A phenylalanine on a short strand, with a helix alongside, marks the site that a nanobody is modelled to occupy on a bacterial DUF5659 domain-containing protein. All structures and binding effects here are model predictions, and experiments could show something different.

Target sequence: MKNLPDQPETFSTADLGIAVFLITLGHELVRTNVIDQRRLVFHFRRKDNTDSLISKYLTGDAKAPAKKLFENYRSLRALAFAGTNNLK

Starting nanobody: QVQLQESGGGLVQAGGSLRLSCAASGNPSSYYFLGWYRQAPGKEREFVAAISRSGTPNYADSVKGRFTISRDNAKNTVYLQMNSLKPEDTAVYYCASILFGYWGQGTQVTVSS

A model of the two together, with the target as the first chain:
């Protein structure tokens, strides 16, 4: 098993809420792939502030533009459904 | 895929301490952020603490100053040191691969007054 570097070039998550938050705050989505034949993973280009933004999200202190957040949620939810529902 | 195995729960008197451990295995990208949530009977699961692979910890306000999260990257293990325990800390504690939504089986912590 390879050890990951402390701050890898990409930041990856299967959590739709985190992915929506990162896109809304300007992170670049560089690719997606499916794991466990049912879940979409979102891969973002890491920024210097990625860890701090995730920390604020987890503690409930994160802020984001509300309209953009909902728009991105709809887009990514649709992408996640399309990416996983066609695997069978 | 990530497997998460908690240990260290139990019964303890108020004011006492416990140390939880969680060993993570599987794809290393899946445990960049590891942490703990807890769920008391009749309540929603709530965030307790998280730590990134770089070692930066984060805590819910309710546990700041009493709980300390740490990790050993060589063992892929995260620890939660719980001090000054209160009856309201009673819950099932779950280890989590936060970015990927994987959860352990949970370990019961019971704090008696």
């Amino acid at each position: 098993m390879k050890n990951l570097p402390d701050q890898p070039e990409t930041f990856s998550t299967a959590d739709l809420g985190i992915a929506v938050f990162l896109i809304t705050l300007g992170h670049e989505l560089v690719r997606t792939n499916v794991i466990d034949q049912r879940r979409l993973v979102f891969h973002f280009r890491r920024k210097d502030n990625t860890d701090s933004l995730i920390s604020k999200y987890l503690t409930g202190d994160a802020k984001a533009p509300a309209k953009k957040l909902f728009e991105n949620y709809r887009s990514l939810r649709a992408l996640a459904f399309a990416g996983t529902n066609n695997l069978k | 895929q990530v497997q998460l195995q908690e240990s260290g729960g139990g019964l303890v008197q108020a004011g006492g301490s416990l140390r939880l451990s969680c060993a993570a295995s599987g794809n290393p990208s899946s445990y960049y952020f590891l942490g703990w949530y807890r769920q008391a009977p009749g309540k929603e699961r709530e965030f307790v603490a998280a730590i990134s692979r770089s070692g930066t910890p984060n805590y819910a306000d309710s546990v700041k100053g009493r709980f300390t999260i740490s990790r050993d990257n060589a063992k892929n293990t995260v620890y939660l040191q719980m001090n000054s325990l209160k009856p309201e800390d009673t819950a099932v504690y779950y280890c989590a691969s936060i970015l990927f939504g994987y959860w352990g089986q949970g370990t019961q912590v019971t704090v008696s007054s």

Residues are numbered sequentially along each chain, without an antibody numbering scheme. The phenylalanine is target F11. At the start, the binder's CDR1 lies over F11 and target D51, CDR2 meets the helix at target S55, and CDR3 runs along target residues 11 to 15. Each candidate makes one substitution in the best design so far and is compared with it.

Problem: Binder S54, in CDR2, only grazes target D51. What does S54D do?

Solution: Predicted binding is about the same, and the starting design stays. The new aspartate sits near the like charge of D51, but this loose contact apparently tolerates it.

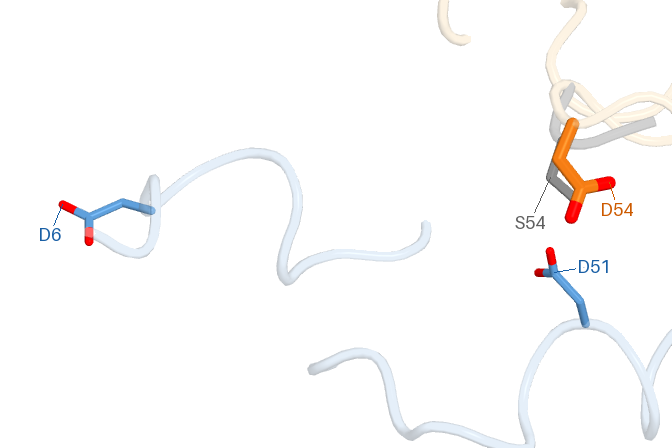
S54D near target D6 and D51, with the old side chain gray, the new one orange and target residues blue. Here and below, any dashes link polar atoms that lie close in one sampled model; the text goes by what most predictions agree on, which may be fewer bonds.

Problem: Binder P57, also in CDR2, has no steady contact with the target. Does P57T matter?

Solution: The substitution is expected to help and is carried forward. Threonine merely brushes target S55, so the gain may come from releasing proline's constraint on the backbone.

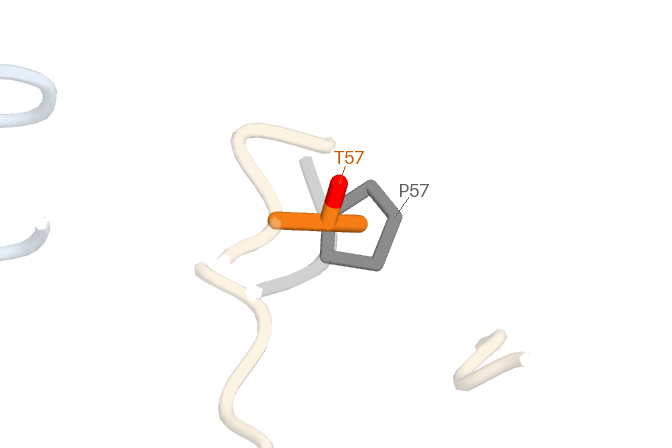
P57T, with no target residue close enough to draw.

Problem: Binder S29, in CDR1, makes no lasting target contact. How does S29E fare?

Solution: The modelled interface improves, and E29 joins T57 in the best design so far. Glutamate reaches just to target S12 and H43. A polar attraction is possible, though such faint contacts hardly explain the gain.

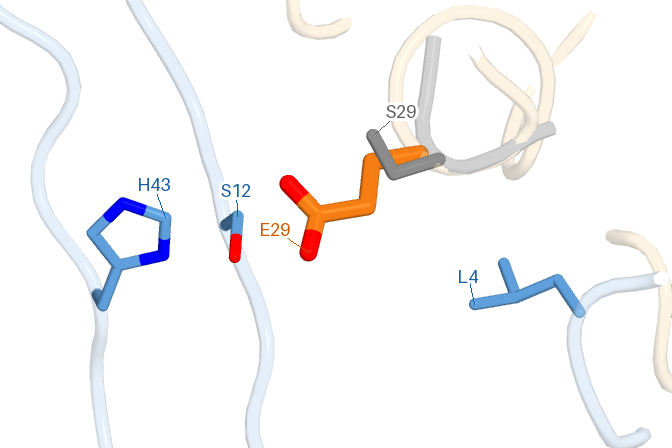
S29E with target L4, S12 and H43.

Problem: Binder N58, in CDR2, hydrogen-bonds to the side chain and backbone of target S55 and rests against S55 and T59. What follows from N58Y?

Solution: The candidate is a far poorer predicted binder and is dropped. It cannot be placed reliably on the target, perhaps because the ring is too bulky for this close approach to the helix.

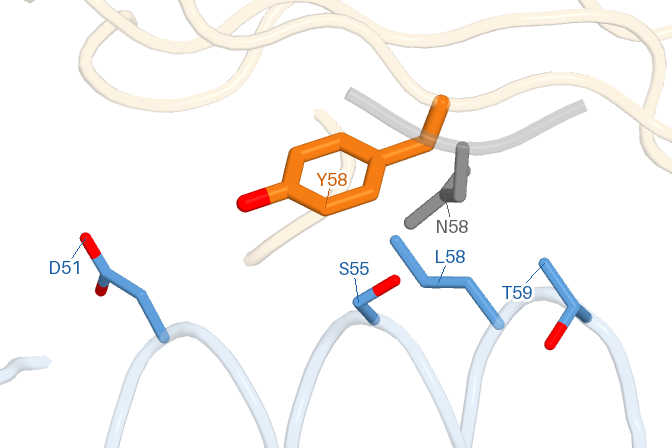
N58Y with target D51, S55, L58 and T59.

Problem: Binder L99, in CDR3, lies against target F11 and T13, while its backbone hydrogen-bonds to T13, A14 and D15. What happens with L99V?

Solution: The modelled interface deteriorates sharply, so leucine stays. Valine keeps those contacts and adds target I18. Elsewhere, binder F47 gains target T59 and binder Y32 loses F11. The contacts explain little of so large a drop, though leucine's shape may simply fit better.

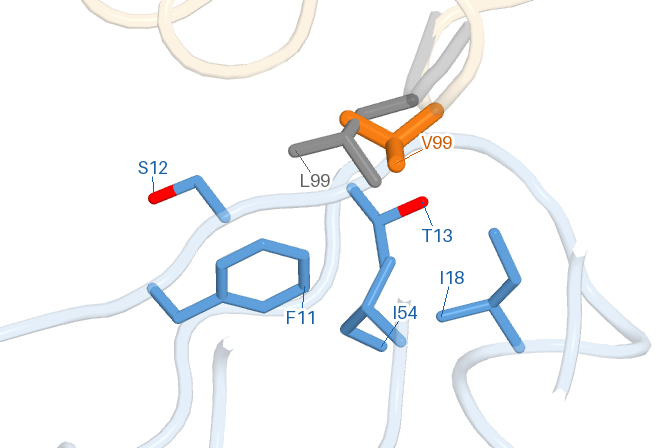
L99V with target F11, S12, T13, I18 and I54.

Problem: Binder F33, in CDR1, covers target F11, D51, I54 and L58. What is the effect of F33K?

Solution: It is expected to hurt badly and is discarded. No dependable binding arrangement emerges. Although lysine could in principle pair with D51, it probably cannot replace a ring on this mostly hydrophobic patch.

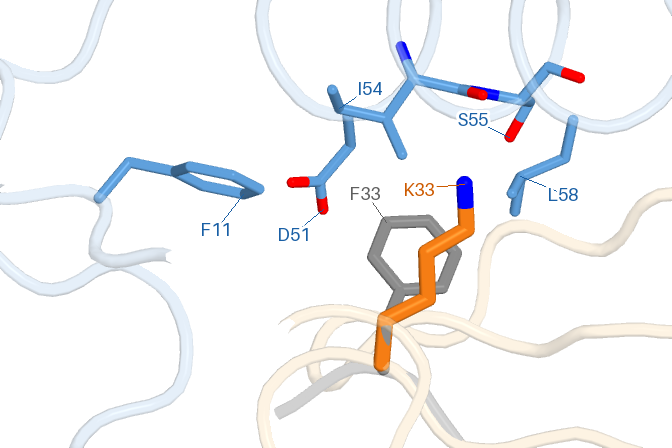
F33K, laid onto the earlier design's pose, with target F11, D51, I54, S55 and L58.

Problem: Binder L99 touches target F11 and T13 and bonds through its backbone to T13, A14 and D15. How does L99Y compare?

Solution: This is a much poorer predicted binder, and leucine again stays. The backbone bonds survive, but tyrosine leaves F11 and T13 to lie against target D15, I18, I54, Y57 and L58, hydrogen-bonding to the L58 backbone. Binder Y32 also stops resting against D51. The wider reach apparently cannot make up for leucine's fit.

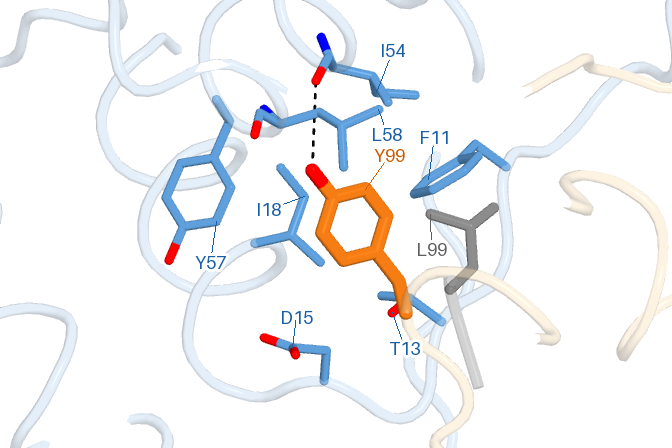
L99Y with target F11, T13, D15, I18, I54, Y57 and L58.

Problem: Binder Y102, in CDR3, hydrogen-bonds to target D36 and R39. What does Y102W bring?

Solution: The modelled interface deteriorates, and tyrosine is retained. Tryptophan leans on target I35 but makes neither bond, suggesting that this charged spot favors tyrosine's hydroxyl over extra ring surface.

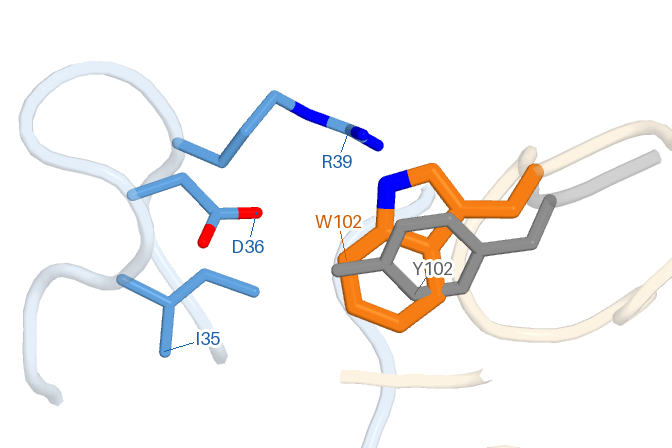
Y102W with target I35, D36 and R39.

Problem: Binder F100, in CDR3, nestles against target S12, T13, A14, I35 and V41, with a backbone hydrogen bond to R39. What comes of F100L?

Solution: The substitution is expected to hurt and is set aside. Leucine keeps only T13, V41 and the R39 bond. Binder L99 also loses its bond to target D15, and binder Y102 its bond to R39. A flat ring probably fills this surface better and steadies the loop.

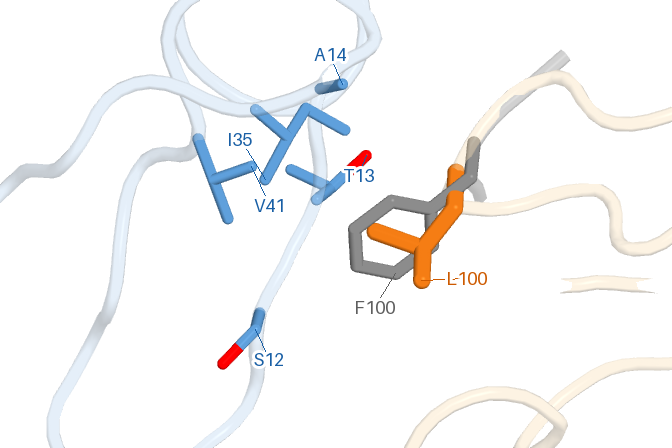
F100L with target S12, T13, A14, I35 and V41.

Problem: What about F100Y, where the binder's phenylalanine spans the same target patch, from S12 to A14 and across to I35 and V41?

Solution: Predicted binding is essentially unchanged, so phenylalanine remains. Tyrosine reproduces all of its contacts, including the backbone bond to target R39. The ring seems to do the work, with the hydroxyl merely tolerated.

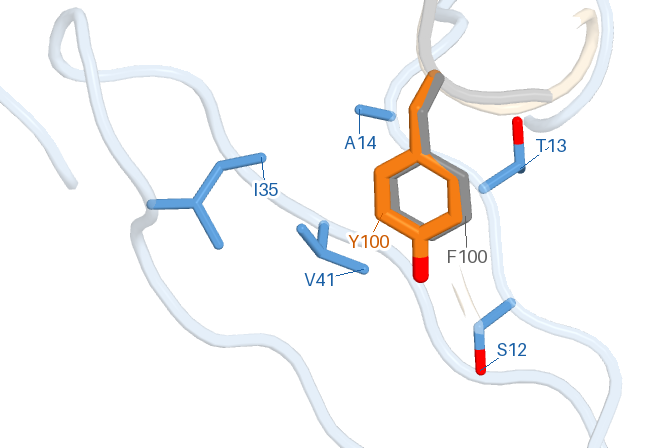
F100Y with target S12, T13, A14, I35 and V41.

Problem: Binder Y32, in CDR1, sits against target P8, F11 and D51 and hydrogen-bonds to R46, D51 and the D6 backbone. How does Y32R fare?

Solution: The modelled interface deteriorates greatly, and the candidate is dropped. Arginine holds on to F11 alone and brings positive charge close to target R46. Binder S52 and T56 lose their contacts with D51, and binder F100 loses target I35. Repulsion and the loss of tyrosine's bonds probably both contribute.

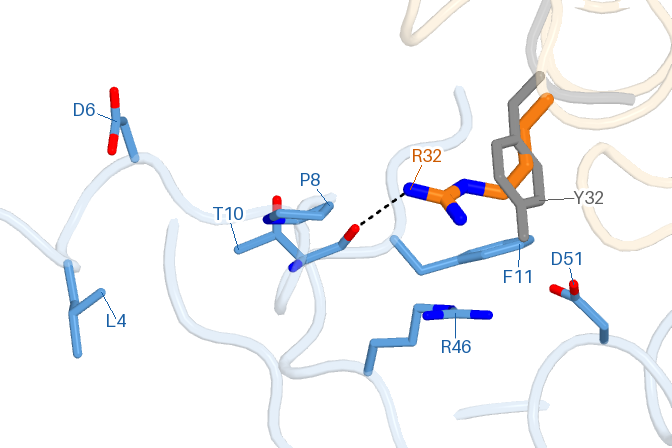
Y32R with target L4, D6, P8, T10, F11, R46 and D51.

Problem: Binder N58 bonds to the side chain and backbone of target S55 and also contacts T59. What does N58S do?

Solution: The candidate is a better predicted binder and becomes the best design so far. Serine gives up T59 but keeps the S55 bonds, and the backbone of binder T57 now bonds to S55 too. The shorter side chain may let CDR2 settle closer to the helix.

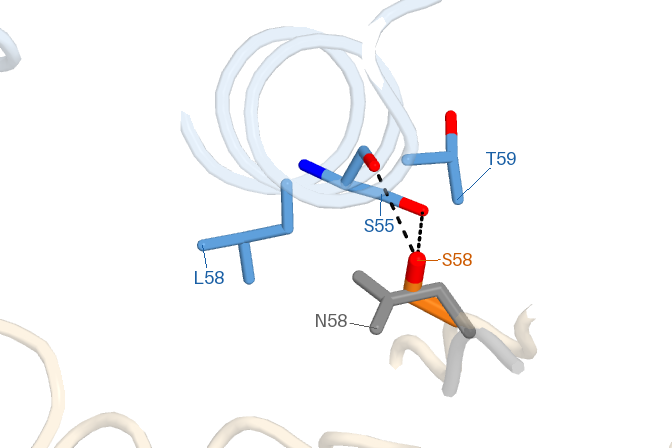
N58S with target S55, L58 and T59.

Problem: The ring of binder F100 contacts target S12, T13, A14, I35 and V41. What is the result of F100S?

Solution: It is expected to hurt severely and is not kept. Only the backbone bond to target R39 remains at this position. Binder F33 also loses target F11, and binder S58 its bond to the S55 backbone. Serine is presumably too small to cover the patch.

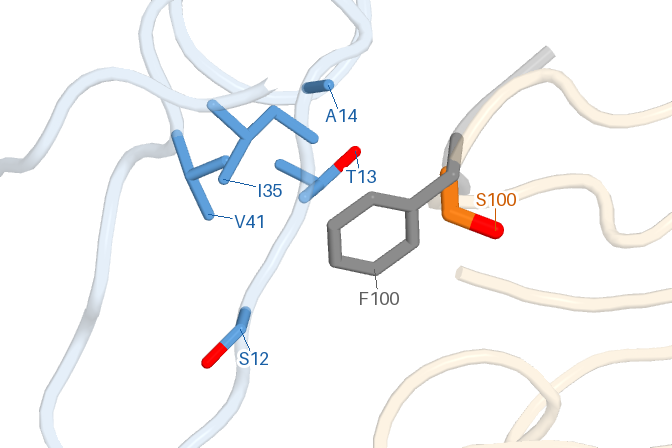
F100S with target S12, T13, A14, I35 and V41.

Problem: How does F100V compare with the binder's phenylalanine on that same stretch of target strands?

Solution: It makes a far poorer predicted binder and is discarded. Like serine, valine retains just the backbone bond to target R39. Hydrophobicity alone seems insufficient, since the damage grows from leucine to these shorter side chains.

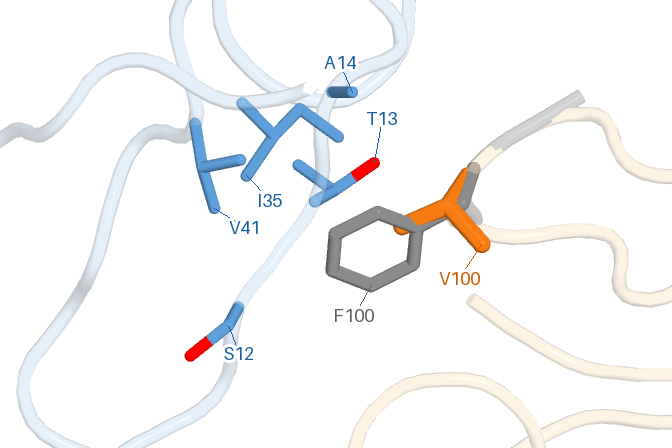
F100V with target S12, T13, A14, I35 and V41.

Problem: Binder S52, in CDR2, hydrogen-bonds to target D51. Does S52A make a difference?

Solution: Predicted binding holds about level, and serine stays. Alanine only skims D51, and binder S54 loses contact with target Q7. The bond appears dispensable, perhaps because D51 has other partners, such as binder Y32.

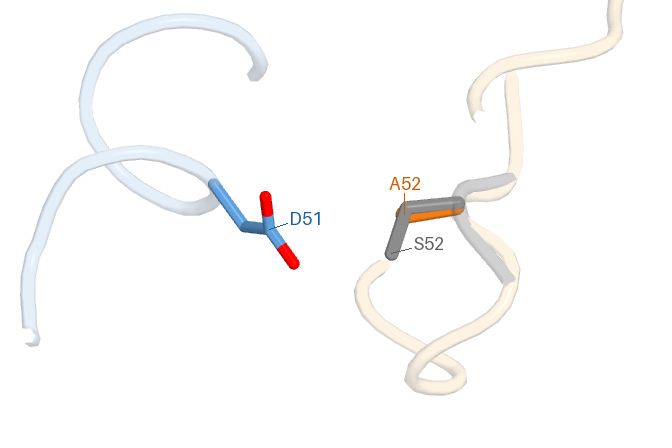
S52A with target D51.

Problem: Binder Y102 reaches target D36 and R39 with hydrogen bonds. What happens with Y102T?

Solution: The modelled interface deteriorates, so the substitution is left behind. Threonine scarcely reaches R39 and makes neither bond. Binder R53 picks up target D6, while binder F33 loses F11 and D51. Taken with tryptophan, this suggests that the position needs both a hydroxyl and the length to deliver it.

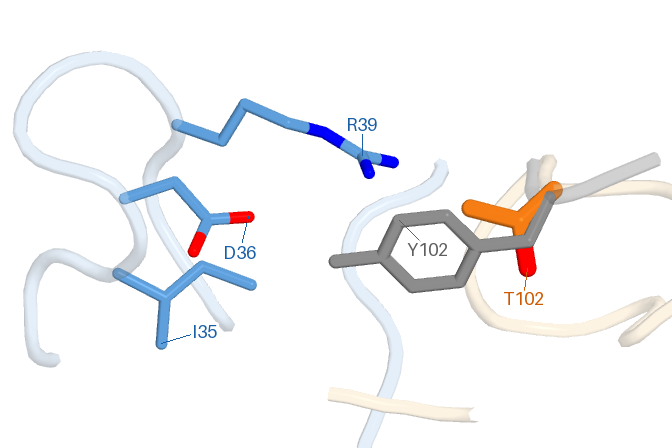
Y102T with target I35, D36 and R39.

Problem: Binder Y59, in CDR2, has only a glancing contact with target T59. What is the effect of Y59Q?

Solution: The candidate is neither a better nor a poorer predicted binder, and tyrosine remains. Glutamine touches T59 just as lightly, as might be expected at the rim of the interface.

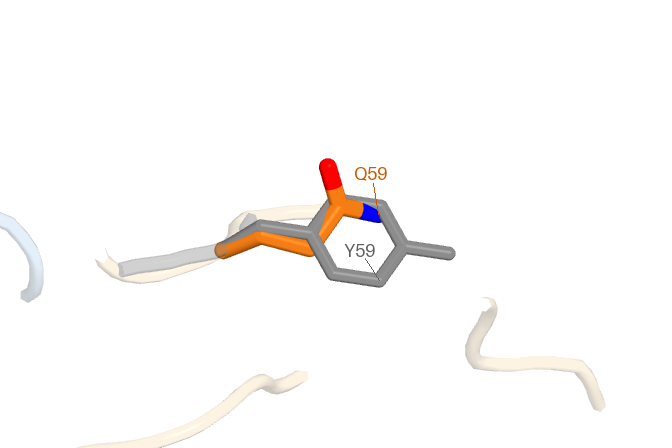
Y59Q, with no target residue near enough to show.

Problem: Binder S58 rests on target S55 and bonds to its side chain and backbone. What follows from S58K?

Solution: The substitution is expected to hurt, and serine is retained. Lysine lies along target S55 and T59 without those bonds, and binder T57 loses its own bond to S55. Binder R53 gains target D6, but binder Y32 no longer rests against R46, nor F33 against target L58. As with tyrosine, a large side chain seems to upset the close fit.

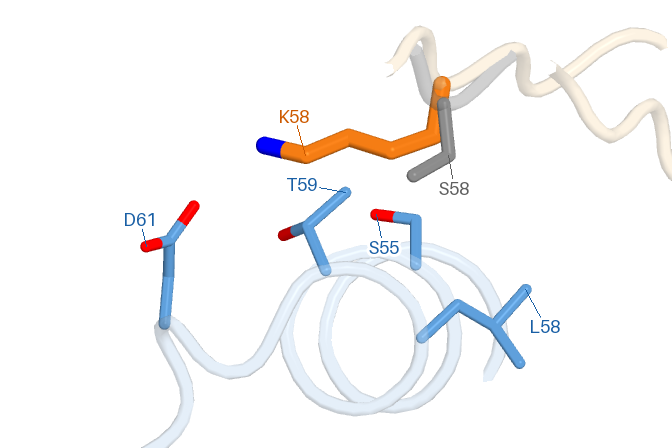
S58K with target S55, L58, T59 and D61.

Problem: Binder A50, in CDR2, lightly touches target L58. How does A50Y fare?

Solution: The candidate is a much poorer predicted binder and is dropped. Its position on the target becomes uncertain, possibly because there is no room for a ring between the nanobody and the helix.

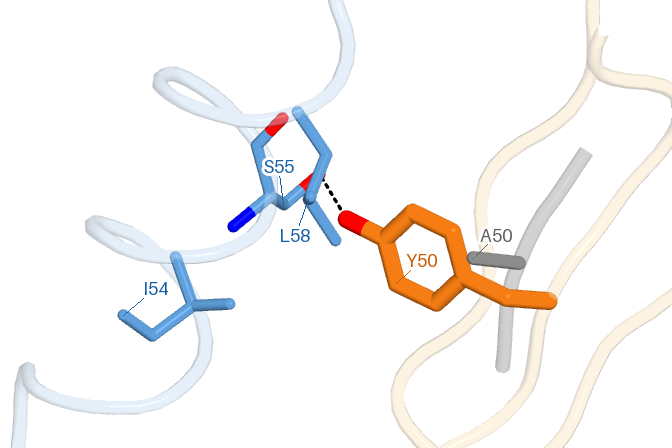
A50Y with target I54, S55 and L58.

The best design overall carries S29E, P57T and N58S. It is a far better predicted binder than the start, and its interface is modelled with confidence.

Final nanobody: QVQLQESGGGLVQAGGSLRLSCAASGNPESYYFLGWYRQAPGKEREFVAAISRSGTTSYADSVKGRFTISRDNAKNTVYLQMNSLKPEDTAVYYCASILFGYWGQGTQVTVSS

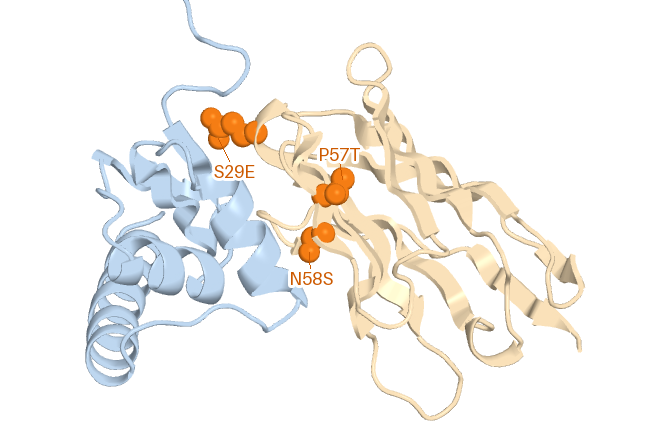
The whole final complex, with the target pale blue, the binder pale orange and side chains that differ from the start as orange spheres.

For this target, the predictions favor an aromatic and hydrophobic core. Binder Y32 joins ring contacts at target P8 and F11 with hydrogen bonds to R46 and D51, while binder F33 covers F11, I54 and L58. In CDR3, binder position 99 favors leucine beside target F11, position 100 phenylalanine or tyrosine over the strands, and position 102 tyrosine reaching target D36 and R39.

At target S55, the predictions favor a small hydrogen-bonding residue at binder position 58, with threonine rather than proline before it. Glutamate is preferred to serine at binder position 29 for unclear reasons, and positions 52, 54 and 59 tolerate the substitutions tried. The changes to avoid are positive charge in place of the rings at binder 32 and 33, bulk at 50 or 58, valine or tyrosine at 99, loss of the ring at 100, and loss of the long-reaching hydroxyl at 102.